Nanobody edits against a holo-[acyl-carrier-protein] synthase

The nanobody covers a patch in the C-terminal half of its target, holo-[acyl-carrier-protein] synthase from Thiotrichales. This surface is made of strands, their connecting loops and a helix, and mixes hydrophobic with polar side chains. All structures and binding effects described here are computed, not measured.

Target sequence: MIIGIGVDIAKVSRFEKVLERHGERFVERILHPNEQNRYQTHGQPLSFFAKRYAAKEALSKALGTGIAKGVNFNEIEVRQDENGRPFLVLHESTLEVANKLGVKNLFLSLSDEQEYAIANVVLEG

Starting nanobody: EVQLVESGGGLVQTGDSLRLSCAASGSYFSLISFAWFRQAPGKQRELVARVRRGGKTEYADFAKVRFTISRDTAKQTVYLQMSSLRPEDTAVYYCAVEGNIRDYWGQGTQVTVSS

Here is the predicted structure of the unmutated complex.
């Protein structure tokens, strides 16, 4: 059954100054290493980042923890299947938190307009 | 939970062939891809081959000609056919499954290729 639902909307421009000023360190704190490699070569890095940030916030809300209590931004990895559909892979303590809550499946939807990125997460147990 | 059991490793000579098998068992909702990775002593683990749910395959450069990944959906088994083996192919070979919320890994099978 559904264990949790979360949504987040991120304004893309909010990340411009922080990525300019604190680029590498901020990216390393938010993105999983596999996402960092993709970010470095992406044609629209600001939108790429905003979508991942929104996805991870939506997950944290669905878990009911926020980014706290063992749930960390860079332990959440957004991947795509062969059809381009996004999904999340959880790592380390974040995976442990999800397991303790009985999460068996995670459903992710990402969308963006030039100004905003939105993410929805549904957790099924 | 998904459990992965590799088999088919062993000691062979240069030029020999081996077929590795990986049997997946347990309950899983969404299987995205199967893959073989390998790790030689003192080196990082590296992708050998991947087969995706829809059948698309991908190979590391060193494997493109000599190795073939295939899948038997009825048996929930993935294979790695290795031919023309060389001493540099010596490694522990791992089966991996890319799942909905996590990756699953087998315990590995040793392949040793002697001169």
């Amino acid at each position: 059954m559904i264990i949790g639902i979360g949504v987040d909307i991120a304004k893309v421009s909010r990340f411009e100054k922080v990525l300019e000023r604190h680029g590498e360190r901020f990216v390393e704190r938010i993105l999983h290493p596999n996402e960092q490699n993709r970010y470095q070569t992406h044609g629209q890095p600001l939108s790429f980042f905003a979508k991942r940030y929104a996805a991870k916030e939506a997950l944290s809300k669905a878990l009911g923890t926020g980014i706290a209590k063992g749930v960390n931004f860079n332990e959440i990895e957004v991947r795509q299947d062969e059809n381009g559909r996004p999904f999340l892979v959880l790592h380390e303590s974040t995976l442990e938190v999800a397991n303790k809550l009985g999460v068996k499946n995670l459903f992710l939807s990402l969308s963006d307009e030039q100004e905003y990125a939105i993410a929805n997460v549904v957790l099924e147990g | 939970e998904v459990q992965l059991v590799e088999s088919g490793g062993g000691l062979v000579q240069t030029g020999d062939s081996l077929r590795l098998s990986c049997a997946a068992s347990g309950s899983y909702f969404s299987l995205i891809s199967f893959a073989w990775f390998r790790q030689a002593p003192g080196k990082q683990r590296e992708l050998v081959a991947r087969v995706r749910r829809g059948g698309k395959t991908e190979y590391a450069d060193f494997a493109k000609v000599r190795f073939t990944i295939s899948r038997d959906t009825a048996k929930q088994t993935v294979y790695l056919q290795m031919s023309s083996l060389r001493p540099e192919d010596t490694a522990v070979y791992y089966c991996a499954v890319e799942g909905n919320i996590r990756d699953y890994w087998g315990q590995g099978t040793q392949v040793t290729v002697s001169s």

Numbering runs sequentially along each chain and follows no antibody scheme. Edits are always to the binder, and each candidate is compared with the template, the best design up to that point.

1. The F34→M variant's predicted engagement with the target intensifies. Neither side chain at this CDR1 position touches the target steadily, so contacts do not explain the gain, though the flexible methionine may act indirectly within the nanobody. M34 enters the template.

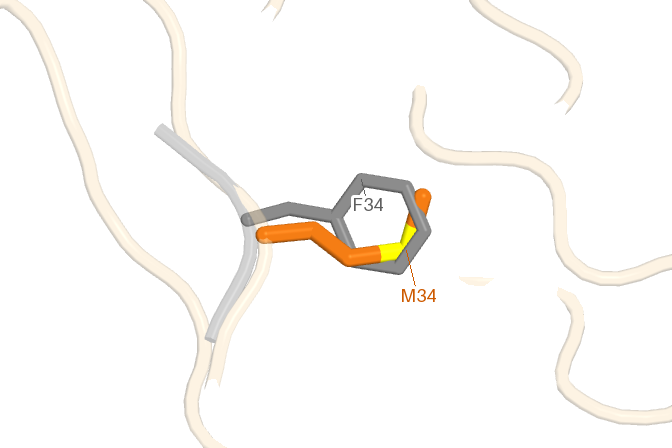
F34→M, with no target residue near enough to draw; close-ups show the old side chain in gray, the new in orange and target residues in blue. Here and below, any dashes link polar atoms that lie close in one sampled model; the text counts only contacts that most of the models share.

2. If N100→T is applied in CDR3, binding is predicted to go down. Asparagine hydrogen-bonds to the backbone of target L106, whereas threonine bonds to target N105, and binder I101 stops packing on N105. The shorter, branched side chain seems a poorer fit along this strand. N100 stays.

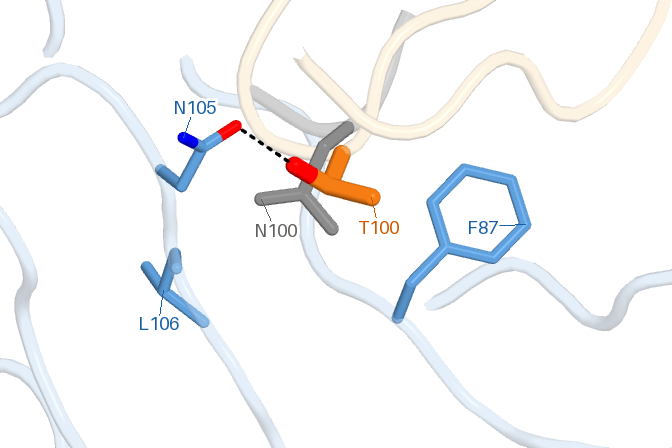
N100→T beside target F87, N105 and L106.

3. The computed affinity of the I101→V variant comes out behind the template's. This CDR3 residue keeps its backbone hydrogen bond with target L90, adds one with L88 and now packs on L90, but loses K104. The smaller side chain may fill the site less well, and I101 is retained.

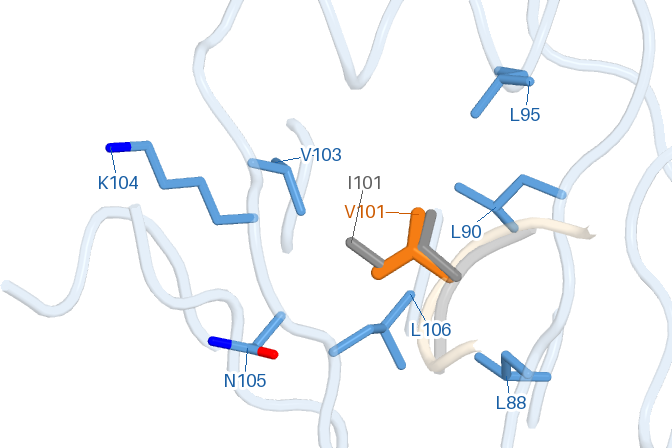
I101→V among target L88, L90, K104 and L106.

4. With F29→S + R52→Y, engagement likely strengthens. Position 29 in CDR1 has no steady contact before or after. In CDR2, tyrosine keeps arginine's packing on target E82 and extends to D81, while binder K56 gains contact with E82 and binder R53 loses its backbone hydrogen bond there. The ring may offer this loop a broader surface, but the edits are not separated. Both are carried forward.

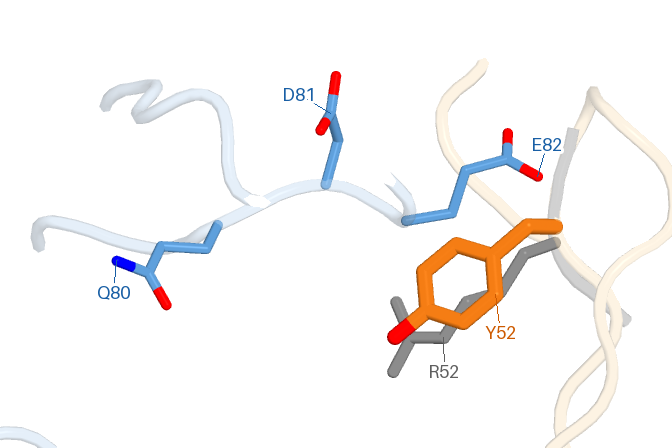
R52→Y beside target Q80, D81 and E82.

5. If I32→K is made in CDR1, modelled binding stays about flat. Lysine packs on target F87, presumably through its aliphatic stem, but loses D81 and forms no salt bridge. Binder N100 switches its hydrogen bond from the target's L106 backbone to N105, and binder I101 gains target L95. The template keeps I32.

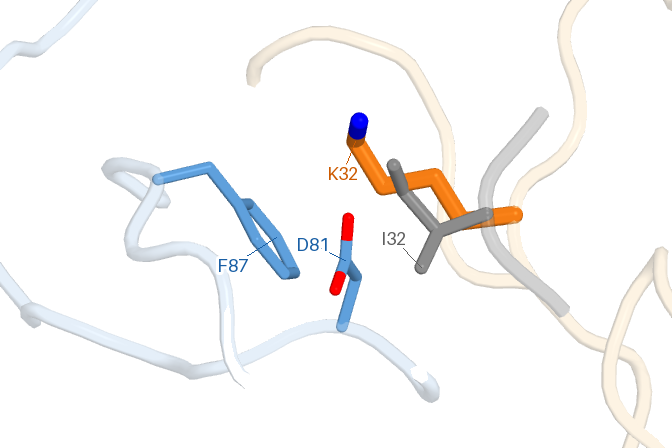
I32→K beside target D81 and F87.

6. The predicted affinity of the I101→L variant falls far behind. Leucine keeps the backbone bond with target L90 and the packing on L90, V103 and K104, and trades N105 for L95 and L106. These contacts look well suited to a hydrophobic side chain and do not explain the loss. The template is unchanged.

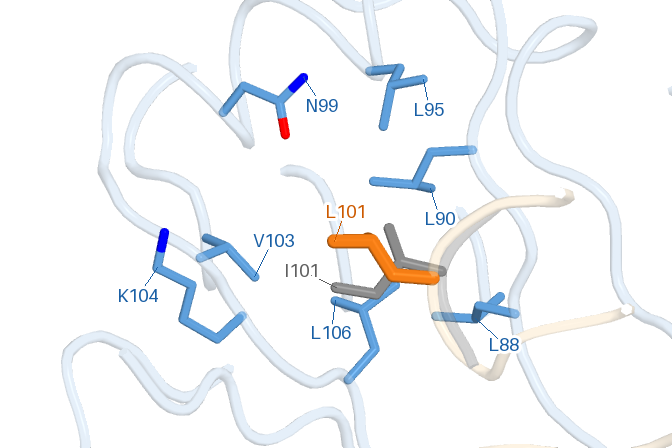
I101→L among target L90, L95, V103, K104 and L106.

7. The G99→T + I101→L variant likely engages the target more strongly. Leucine makes the same contacts as in candidate 6, and threonine only grazes target F87, L88 and V89. Between them, however, binder N100 gains packing on target N105 and a backbone-to-backbone hydrogen bond with L106. Since leucine alone fares badly, T99 makes the difference in this background, perhaps by restraining CDR3 where glycine leaves it flexible. Both edits join the template.

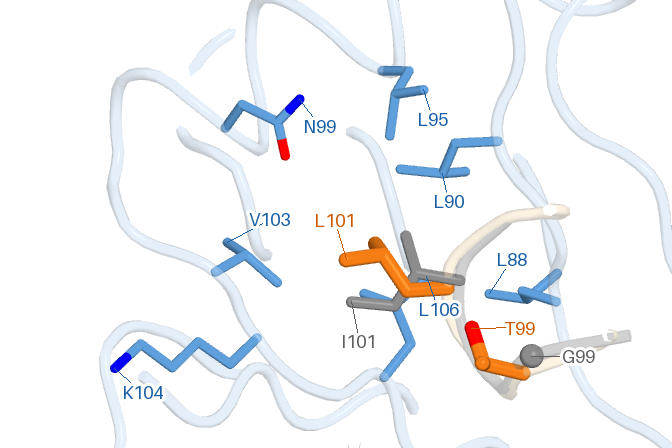
G99→T + I101→L, with target L88, L90, L95, V103 and L106.

8. If G54→S is applied in CDR2, binding is expected to hold level. A serine hydrogen bond to target E82 replaces glycine's backbone bond, while binder I32 loses target D81 and binder K56 loses E82. The exchange brings no evident advantage, so G54 remains.

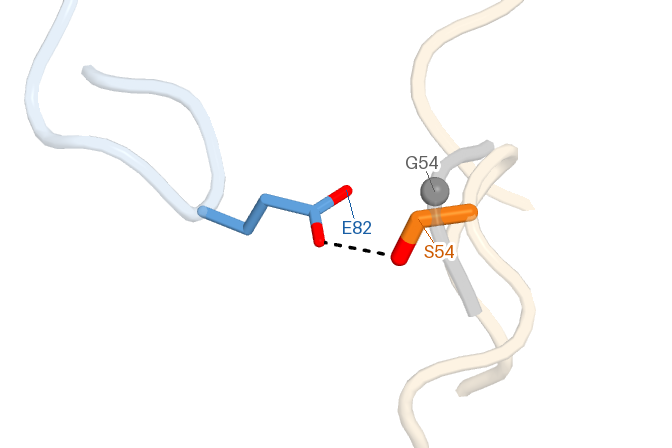
G54→S beside target E82.

9. The modelled affinity of the I32→L variant trails the template's. Leucine packs on target F87 but not D81. Lysine loses the same contact without penalty in candidate 5, so that loss alone does not explain the result. The edit is dropped.

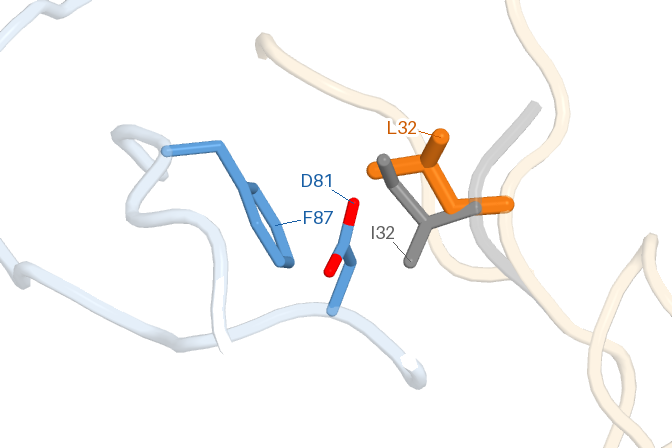
I32→L beside target D81 and F87.

10. With I32→K + S33→G, engagement likely remains steady. Lysine again retains only target F87, and position 33 has no steady contact in either form. Binder E98 stops packing on F87, and binder N100 on target N105, at little apparent cost. Neither edit is adopted.

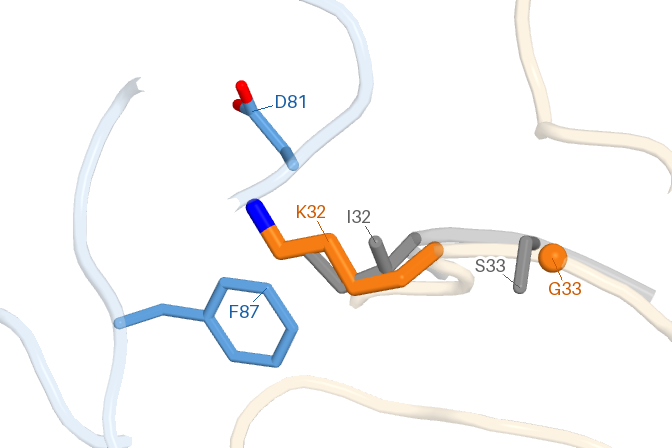
I32→K + S33→G, with target D81 and F87.

11. If I32→T + T99→W is applied, predicted binding drops sharply. T32 preserves the packing on target D81 and F87, while the large tryptophan only brushes F87 and V89. Binder E98 gains packing on target R79, but binder N100 loses its N105 packing and backbone pairing with L106. This undoes the gains of candidate 7 and suggests a disturbed CDR3, although neither edit is tested alone. The template stands.

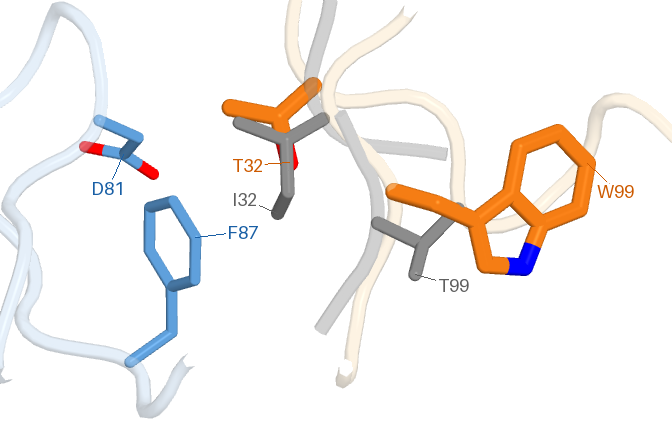
I32→T + T99→W, with target D81 and F87.

12. The computed affinity of the K56→E + L101→H variant comes out far behind. In CDR2, glutamate puts a negative charge near target E82, where lysine packs in the template. Histidine keeps the backbone bond with target L90 and bonds to the K104 backbone, but gives up packing on L90, L95 and V103. Binder N100 also loses its backbone pairing with L106. Charge repulsion and lost hydrophobic contact may both contribute, and the pair is discarded.

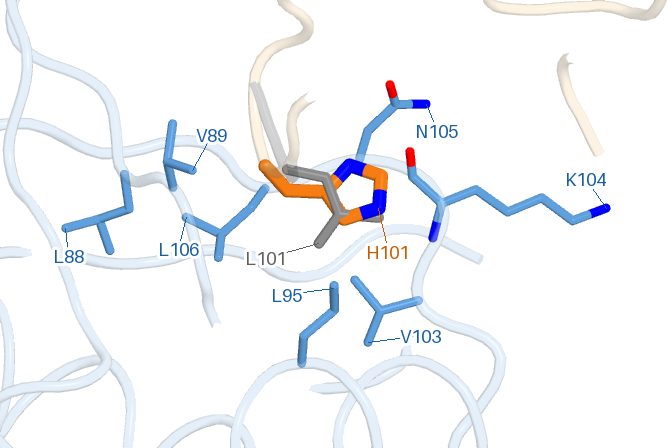
L101→H among target L95, V103, K104 and L106.

13. The Y52→E + L101→F variant's engagement likely fades substantially, and the nanobody is modelled in a different pose. Glutamate leaves target E82 and only skims R79. Phenylalanine packs on target L95, V103, K104 and L106 but loses both the packing and the backbone bond with L90. An acid facing an acidic loop, or an oversized ring, could drive the shift. Neither is kept.

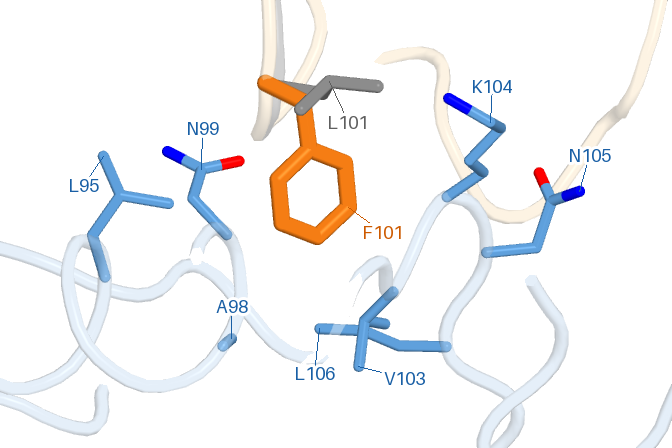
L101→F near target L95, V103, K104 and L106, with the old binder laid onto the new pose.

14. If I32→A + L101→I is introduced, binding is expected to go down steeply. Alanine has no steady contact, leaving target D81 and F87. Isoleucine keeps the L90 backbone bond but packs only on target V103 and L106. Binder S30 and N100 lose their contacts with target N105, and binder E98 its packing on F87. Thinner packing at both sites plausibly accounts for the loss, and the template is retained.

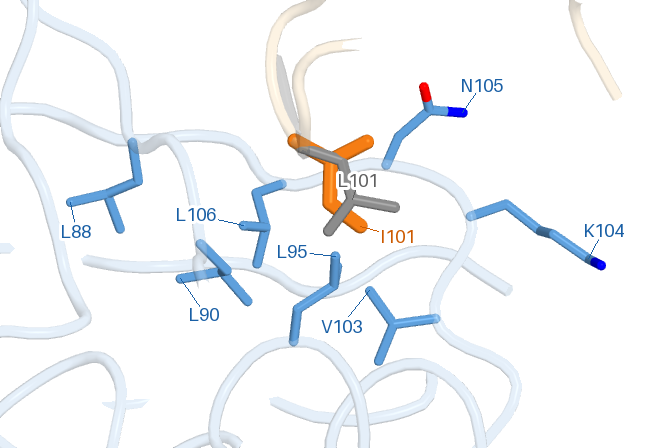
L101→I among target L90, L95, V103, K104 and L106.

15. The predicted affinity of the I32→W + N100→D variant lands far behind, and no reliable binding arrangement emerges. Tryptophan may be too bulky beside target D81 and F87. Aspartate lacks the amide with which asparagine can donate a hydrogen bond to the target's L106 backbone. Both explanations are tentative, and both edits are set aside.

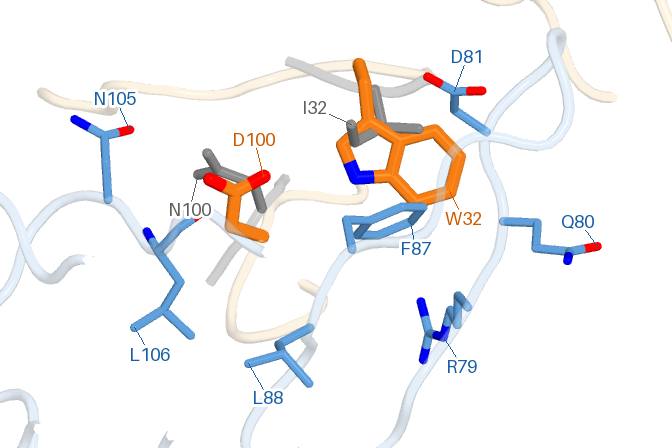
I32→W + N100→D near target D81, F87, N105 and L106, with the variant laid onto the earlier design's pose.

16. With N100→D + D103→P, engagement likely weakens greatly, again without a trustworthy pose. Proline removes the charge that forms a salt bridge from CDR3 to target R79, and also constrains the backbone. N100→D is shared with candidate 15, which casts suspicion on it without isolating it. The template is unchanged.

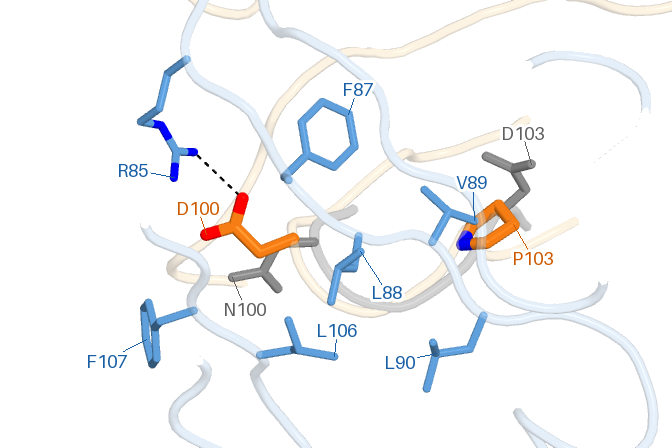
N100→D + D103→P, with target F87, L88, L90 and L106.

17. If S30→N is made in CDR1, computed binding stays roughly the same. Asparagine hydrogen-bonds to target N105 as serine does and adds some packing. Either small polar side chain appears to suffice, and S30 stays.

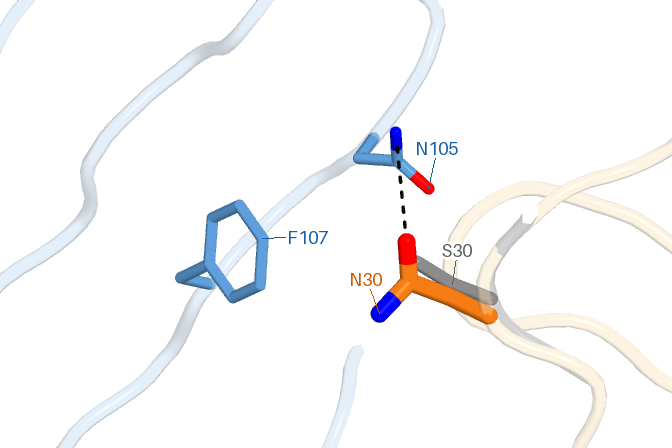
S30→N beside target N105 and F107.

18. The modelled affinity of the Y52→L variant comes out far behind, and its placement on the target is uncertain. This single edit removes the tyrosine that packs on target E82. Arginine also packs there, so the acidic loop may prefer a long side chain with a polar end to a shorter, purely hydrophobic one. Y52 is kept.

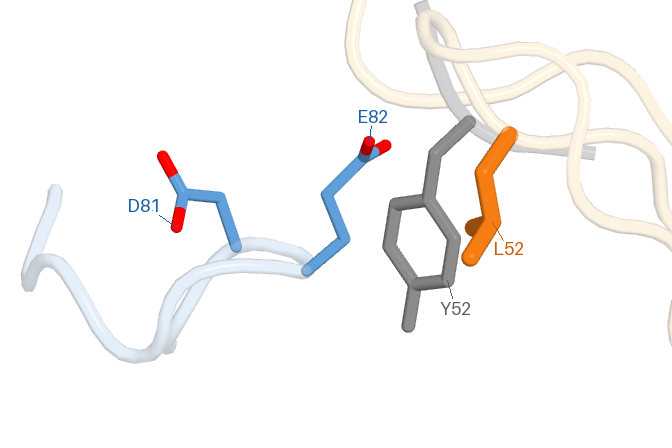
Y52→L beside target D81 and E82.

The best design overall is candidate 7, carrying F29→S + F34→M + R52→Y + G99→T + I101→L. Its predicted binding is far better than that of the starting nanobody, and its interface is modelled with confidence.

Final nanobody: EVQLVESGGGLVQTGDSLRLSCAASGSYSSLISMAWFRQAPGKQRELVARVYRGGKTEYADFAKVRFTISRDTAKQTVYLQMSSLRPEDTAVYYCAVETNLRDYWGQGTQVTVSS

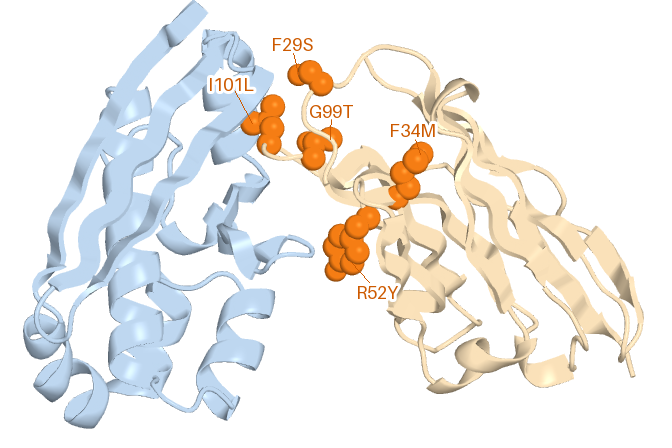
The final complex, with the target pale blue, the binder pale orange and side chains that differ from the start as orange spheres.

The predictions favor a CDR3 that bonds to the target's backbone at L90 and L106. Binder position 100 is best as asparagine. Position 101 suits a medium aliphatic side chain against target L90, L95, V103 and L106, with leucine favored only alongside T99. Binder E98 and D103 supply salt bridges to target R79, and binder R102 packs on L95.

Around this core, the predictions favor binder Y52, G54 and K56 at the target's acidic E82 loop, isoleucine (or lysine) at binder 32 against target F87, and small polar residues at binder 29 and 30 facing target N105. They disfavor the single edits I32→L, Y52→L, N100→T and I101→V. Acids at binder 52, 56 or 100, rings at 99 or 101, alanine or tryptophan at 32 and proline at 103 also look best avoided, although these appear only in paired edits.